Binder design against UPF0235 protein ENV95_02345

Target, the bacterial UPF0235 protein ENV95_02345: MKISVKIKPRSRENSIEKIDDFHFLIRVKEPPVLQRANQAMIKILSEYLGLPKSKIRIVSGHKSKNKTVEIE

Starting nanobody, numbered sequentially along the chain: QVQLQESGGGLVMTGGSLRLSCAVSGRTSSVAIAAWFRQAPGKEREFVSGMLWNTGSTYSADSVKDRFTISRDKTKNTVYLQMNSLKPEDTAVYYCAAILKYTTGDRSSETAYGYWGQGTQVTVSS

Predicted complex (target, then binder):
């Protein structure tokens, strides 16, 4: 299953807002440098979905605010 | 926006059982966390039981954890609280509450919840 994520790094909180079944807005406190924001996003998705991080992969947009994420 | 409406309250004898319902309407697919709170006369509102909507994971206050069970029906967008072995100290107005924006913060604090029902009275008699 693939979802679209808009990430907002350097936020005041870590949060997930579900826009619809395929579109999510995710805020992370981490800065948008290399893997820090991406790793924080995967962590909060893992907690929100109840799935291990290994089932959550960024398939496109690694350096973009707009990412495609695959959920196994 | 979501709307919450509790039902199922009433009068019950000590040792009895009661099932509360909370109908959720509006942006129901956006609910991240649902919970029950209660307020006894002269006391502050307190957390009872909560649930992560997507996973069904539950967490409850120690005082009720072996007697009360939160659950949901995804197809009816309804949250339940099954209350067993009721005691007079369980007498309170029970509130359904929801969080739409999932966070990792404290989920037992009423300030985390942005949406509330009107409440339903539960009275446990001797």
């Amino acid at each position: 299953m693939k979802i679209s994520v808009k990430i907002k790094p350097r936020s005041r909180e870590n949060s997930i807002e579900k826009i619809d079944d395929f579109h999510f807005l995710i805020r992370v406190k981490e800065p948008p440098v290399l893997q820090r924001a991406n790793q924080a996003m995967i962590k909060i998705l893992s907690e929100y979905l109840g799935l291990p991080k290994s089932k959550i992969r960024i398939v496109s947009g690694h350096k973009s605010k707009n990412k495609t994420v695959e959920i196994e | 926006q979501v709307q919450l409406q509790e039902s199922g309250g009433g009068l019950v004898m000590t040792g009895g059982s009661l099932r509360l319902s909370c109908a959720v309407s509006g942006r129901t697919s956006s609910v991240a966390i649902a919970a029950w709170f209660r307020q006894a006369p002269g006391k502050e509102r307190e957390f009872v039981s909560g649930m992560l909507w997507n996973t069904g994971s539950t967490y409850s206050a120690d005082s009720v954890k072996d007697r009360f069970t939160i659950s949901r029906d995804k197809t009816k967008n309804t949250v339940y609280l099954q209350m067993n072995s009721l005691k007079p100290e369980d007498t309170a107005v029970y509130y359904c509450a929801a969080i739409l924006k999932y966070t990792t913060g404290d989920r037992s604090s009423e300030t985390a919840y942005g949406y509330w029902g009107q409440g339903t009275q539960v009275t446990v008699s001797s």

All structures and effects described here were predicted by computation, and none was measured.

1. The swap I99D, in CDR3, was computed to be strongly favorable. Neither isoleucine nor aspartate made a steady contact with the target, but their neighbors gained some. Binder Thr103 now packed on target Glu13, and binder Thr104 packed on target Asn14 and formed a backbone-to-backbone hydrogen bond with it. The effect was probably indirect, through the shape of the loop. This mutant became the parent, the design on which later swaps were made.

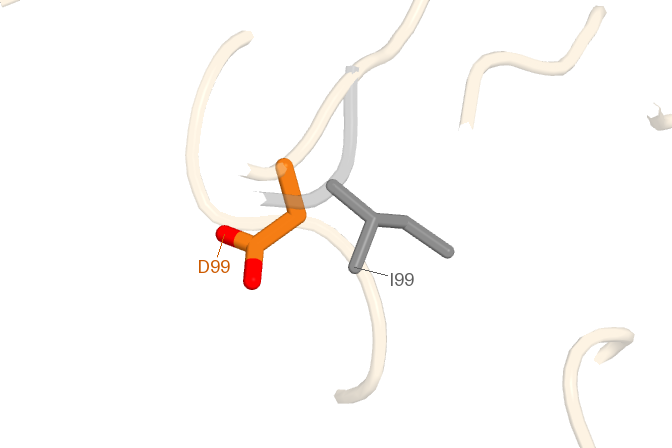
The I99D site, with the old side chain gray and the new one orange; target residues, blue in close-ups, are too distant to appear here. These views use one predicted model apiece and draw its polar contacts as dashes; some don't hold up in repeat predictions, and the text doesn't count them.

2. With T104A in CDR3, predicted affinity was essentially unchanged. Alanine gave up threonine's packing on target Asn14 and Ile44 but kept the backbone hydrogen bond to Asn14. The main chain seemed to matter more here than the side chain. The parent was retained.

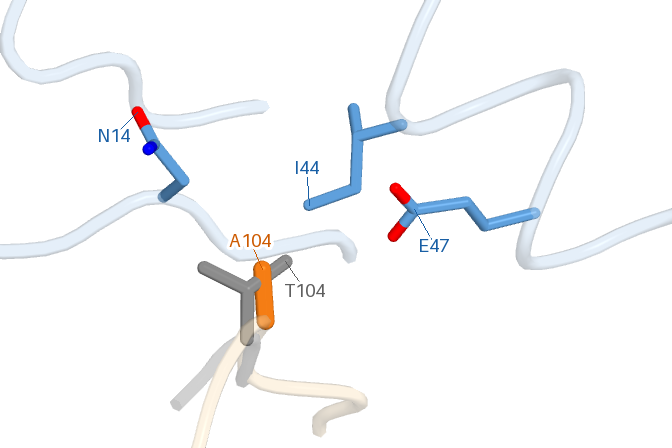
T104A beside target Asn14, Ile44 and Glu47.

3. When K101L was made in CDR3, predicted affinity fell sharply. Lysine had formed a salt bridge with target Glu13 and packed on target Ser15, although it lay near the like charge of target Arg27. Leucine packed on target Ser15 and Glu17, and binder Thr103 traded packing for hydrogen bonds to target Glu13 and Asn14. These gains apparently could not replace the charge pair, and the swap was dropped.

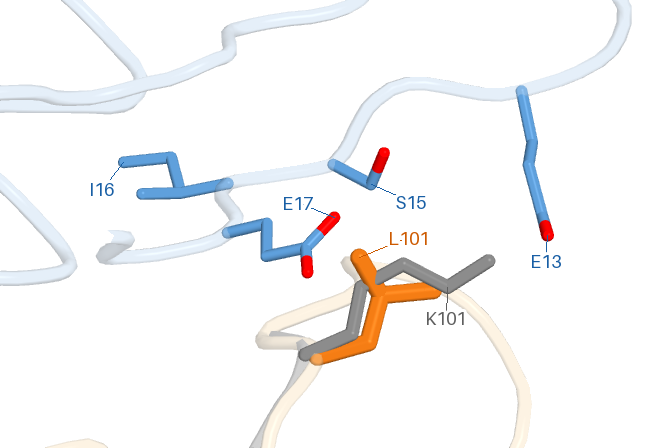
K101L with target Glu13, Ser15, Ile16 and Glu17.

4. The CDR3 swap T103S was computed to be about neutral. Threonine had packed on target Glu13, whereas serine hydrogen-bonded to it and to the backbone of target Asn14. Binder Thr104 also lost its packing on target Ile44. The gains and losses may have balanced, and the parent stayed.

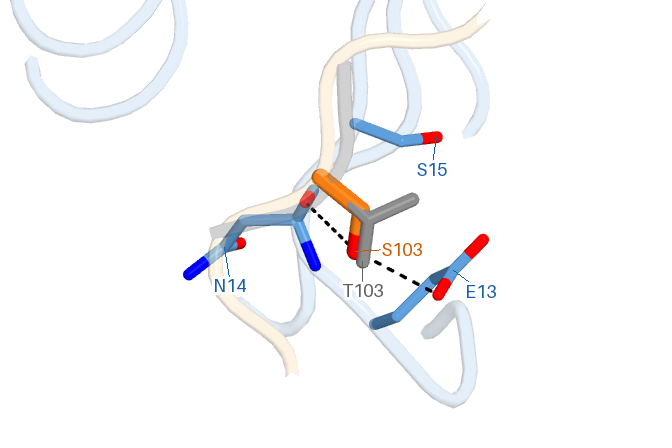
T103S near target Glu13, Asn14 and Ser15.

5. For K101L together with T104Y, predicted affinity was far lower. The mutant could not be placed reliably on the target, so its contacts are unknown. Removing the lysine had already been costly alone, which left the effect of the bulky tyrosine unresolved. Neither swap was kept.

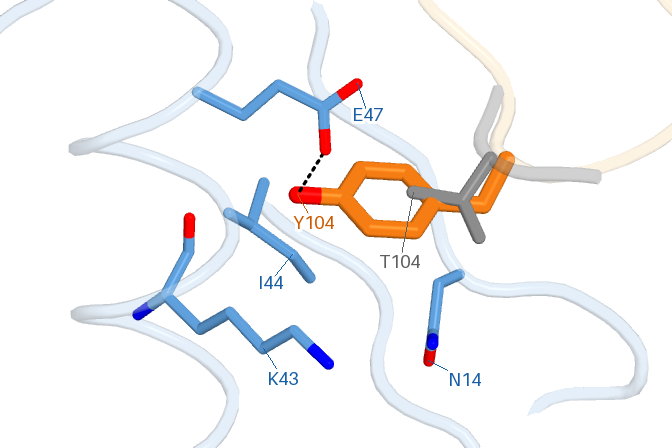
T104Y with target Asn14, Lys43, Ile44 and Glu47.

6. Pairing S29D in CDR1 with Y102D in CDR3 was computed to be highly unfavorable, and the binding arrangement was again uncertain. In the parent, the backbone of binder Ser29 had hydrogen-bonded to target Lys18. Binder Tyr102 had shared a backbone hydrogen bond with target Ile16, packed on target Ile16, Ile44, Glu47 and Tyr48, and hydrogen-bonded to Glu47. A short, negative aspartate would be expected to suit that largely hydrophobic patch poorly, but the two swaps were not separated. Both were discarded.

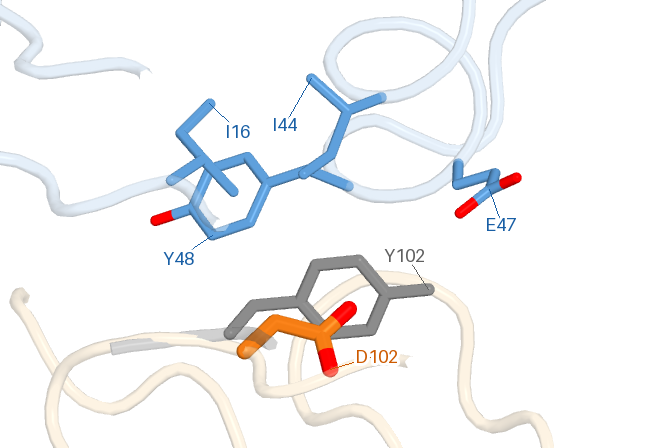
Y102D, with the mutant overlaid on the parent's pose, beside target Ile16, Ile44, Glu47 and Tyr48.

7. With N54V in CDR2, predicted affinity rose. Asparagine had hydrogen-bonded to the backbone of target Tyr48, while valine packed against that residue. A nonpolar side chain pays less to shed its water, which may explain why packing served better here. Binder Lys101 also no longer lay close to target Arg27. This mutant became the parent.

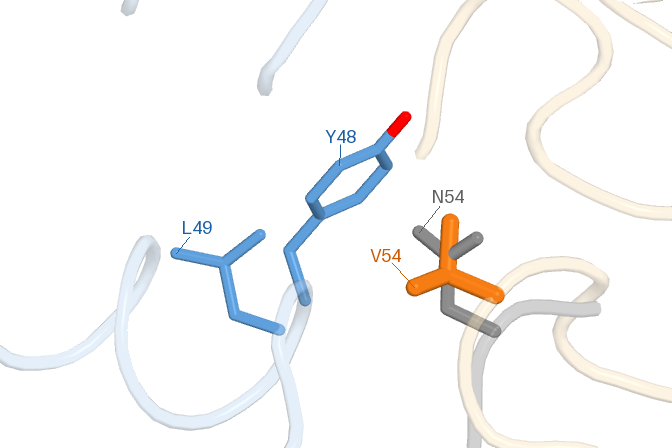
N54V next to target Tyr48 and Leu49.

8. The CDR3 swaps L100P and Y102H gave a much lower predicted affinity. Proline, like leucine, only grazed target residues 16 to 18. Histidine kept most of the tyrosine's contacts but no longer reached target Ile44. Binder Arg107 gained a salt bridge with target Glu47, yet in CDR1, binder Arg27, Ser29 and Ser30 all lost their hydrogen bonds to target Lys18 or Ile19. Either the rigid proline or the smaller ring could have shifted the binder, and neither was carried forward.

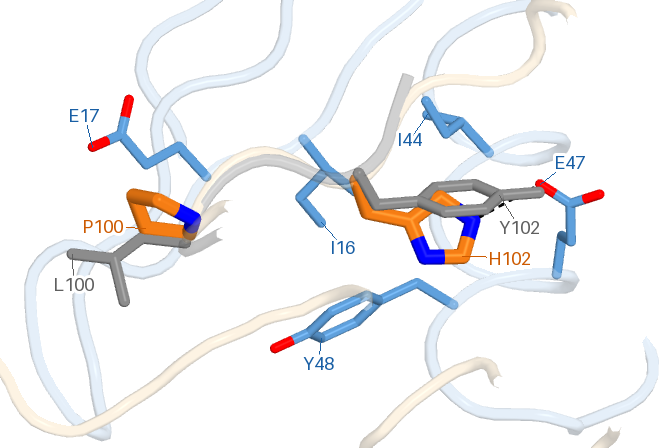
L100P and Y102H with target Ile16, Glu17, Ile44, Glu47 and Tyr48.

9. Predicted affinity fell with S29Y in CDR1 and T55R in CDR2. Tyrosine lost the backbone hydrogen bond that serine had made to target Lys18 and only brushed the surface. Arginine made more contact than threonine had, hydrogen-bonding to the backbone of target Glu47 and packing on target Gly50. The loss in CDR1 may have outweighed this gain, although neither swap was tried alone. The parent was unchanged.

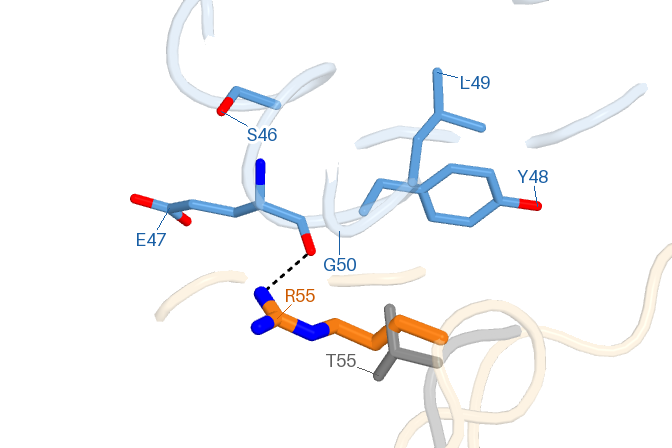
T55R beside target Ser46, Glu47, Tyr48, Leu49 and Gly50.

10. The combination of S29G and Y102D was computed to be unfavorable. Glycine preserved the backbone hydrogen bond to target Lys18. Aspartate kept the one to target Ile16 but lost all of the tyrosine's packing and its hydrogen bond to target Glu47. Binder Lys101 lost its salt bridge and binder Thr104 its packing, while binder Leu52 and Arg107 gained contacts with target Glu47. The pattern pointed to the missing aromatic ring without isolating it, and the pair was set aside.

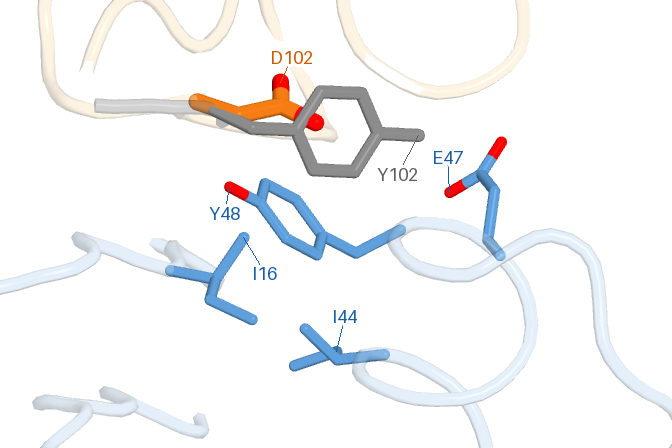
Y102D with target Ile16, Ile44, Glu47 and Tyr48.

11. When L52F in CDR2 accompanied T103S, predicted affinity was lower. Leucine had lightly touched target Glu47, and phenylalanine made no lasting contact. Serine again hydrogen-bonded to target Glu13 and Asn14. Because T103S had been neutral in an earlier parent, the phenylalanine was the likelier cause, though its contacts did not show why. Neither swap was adopted.

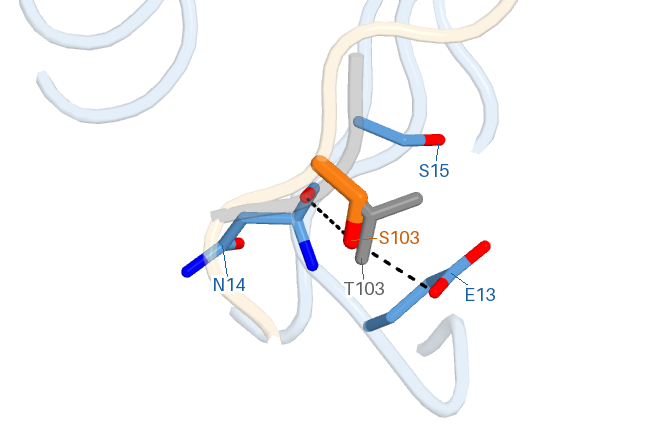
T103S alongside target Glu13, Asn14 and Ser15.

12. On its own, T103F was computed to be unfavorable. Phenylalanine packed on target Ser15 and gave up the contact with target Glu13 that both threonine and serine had made. A large nonpolar ring was probably a poor partner for this polar stretch, and threonine stayed.

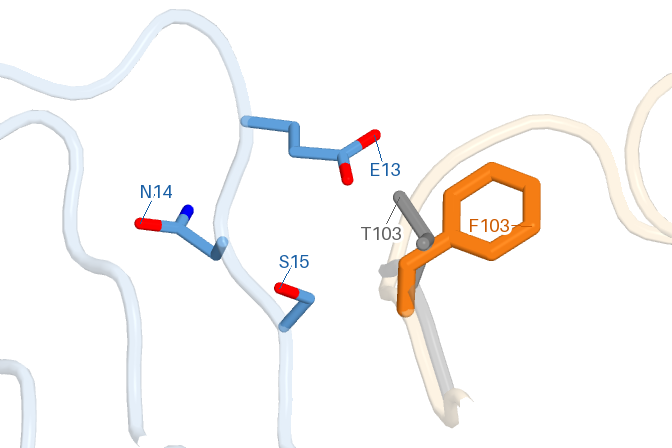
T103F near target Glu13, Asn14 and Ser15.

13. Predicted affinity held level with L100I. Isoleucine packed on target Glu17, which leucine had only skimmed, and the packing of binder Tyr102 shifted from target Ile44 to Glu47. Two hydrophobic side chains of equal size seemed interchangeable here, so the parent was retained.

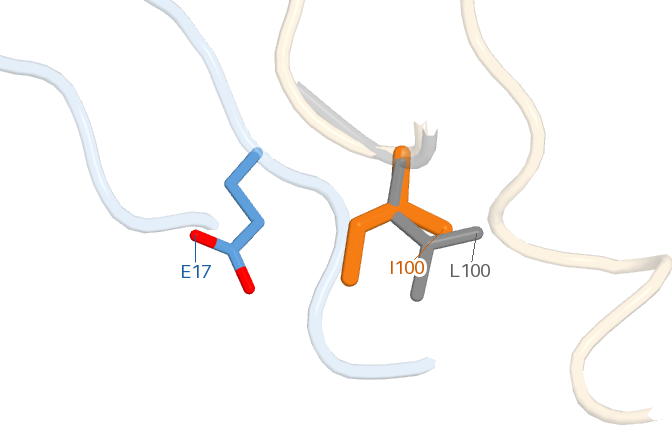
L100I beside target Glu17.

14. After A32V in CDR1, predicted affinity fell steeply. Alanine had made only slight contact with target Tyr48, whereas valine packed on both Tyr48 and target Lys18. Binder Thr55 and Thr104 also gained contacts, and only the packing of binder Tyr102 on target Ile44 was lost. These changes did not explain so large a drop, although the branched side chain may have crowded a tight space. Alanine was kept.

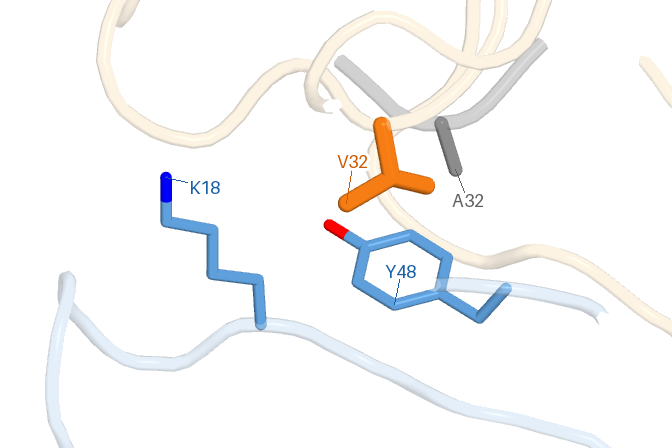
A32V with target Lys18 and Tyr48.

15. The swap T103R left predicted affinity about the same. Arginine packed on target Glu13, as threonine had, and added a salt bridge to it. That glutamate was already paired with binder Lys101, which now lay near target Arg27 again, so a second positive charge may have offered little. The parent stayed.

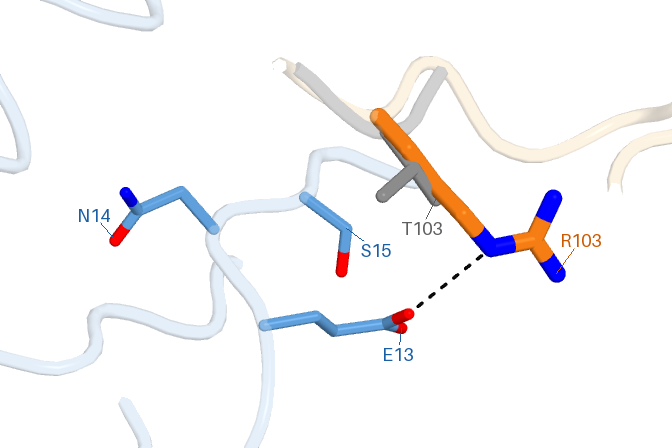
T103R facing target Glu13, Asn14 and Ser15.

16. With S30L in CDR1 and T55S in CDR2, predicted affinity was higher. Leucine replaced a hydrogen bond to the backbone of target Lys18 with packing on that residue, whose long side chain is largely nonpolar. At position 55, threonine had sat loosely against the target, while serine formed a backbone-to-backbone hydrogen bond with target Tyr48. Binder Val54 gained packing on target Leu49, and binder Arg27 lost its hydrogen bond to target Ile19. Either swap, or both, could have supplied the benefit, and both were kept.

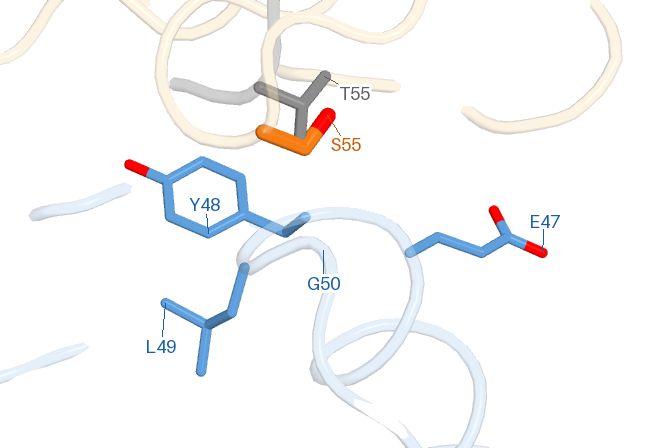
T55S beside target Glu47, Tyr48, Leu49 and Gly50.

The best design carried S30L, N54V, T55S and I99D. Its interface was modelled with confidence, and its predicted affinity was far higher than that of the starting nanobody.

Final design: QVQLQESGGGLVMTGGSLRLSCAVSGRTSLVAIAAWFRQAPGKEREFVSGMLWVSGSTYSADSVKDRFTISRDKTKNTVYLQMNSLKPEDTAVYYCAADLKYTTGDRSSETAYGYWGQGTQVTVSS

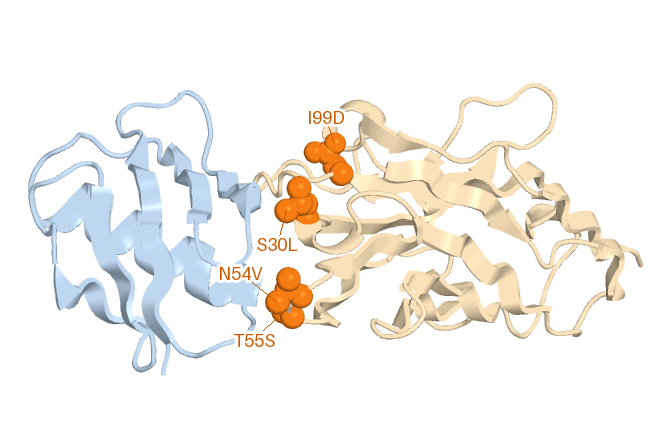
The final complex, with the target pale blue, the binder pale orange and the side chains that differ from the start shown as orange spheres.

For this target, the predictions favored an interface centered on CDR3. They favored lysine at binder position 101, paired with target Glu13, and tyrosine at 102, covering target Ile16 and Ile44 and hydrogen-bonding to Glu47. Binder positions 102 and 104 also supplied backbone hydrogen bonds to target Ile16 and Asn14, with aspartate at 99 apparently supporting the loop indirectly. Position 103 accepted polar or positive side chains that stayed in touch with target Glu13, and position 104 tolerated alanine.

In the other loops, the predictions favored a small hydrophobic residue at binder position 54 against target Tyr48 and Leu49, leucine at 30 and serine at 55 as a pair, and alanine at 32. They disfavored leucine at 101, phenylalanine at 103 and valine at 32. Every mutant that replaced binder Tyr102 or Ser29 also had lower predicted affinity, though each carried a second swap.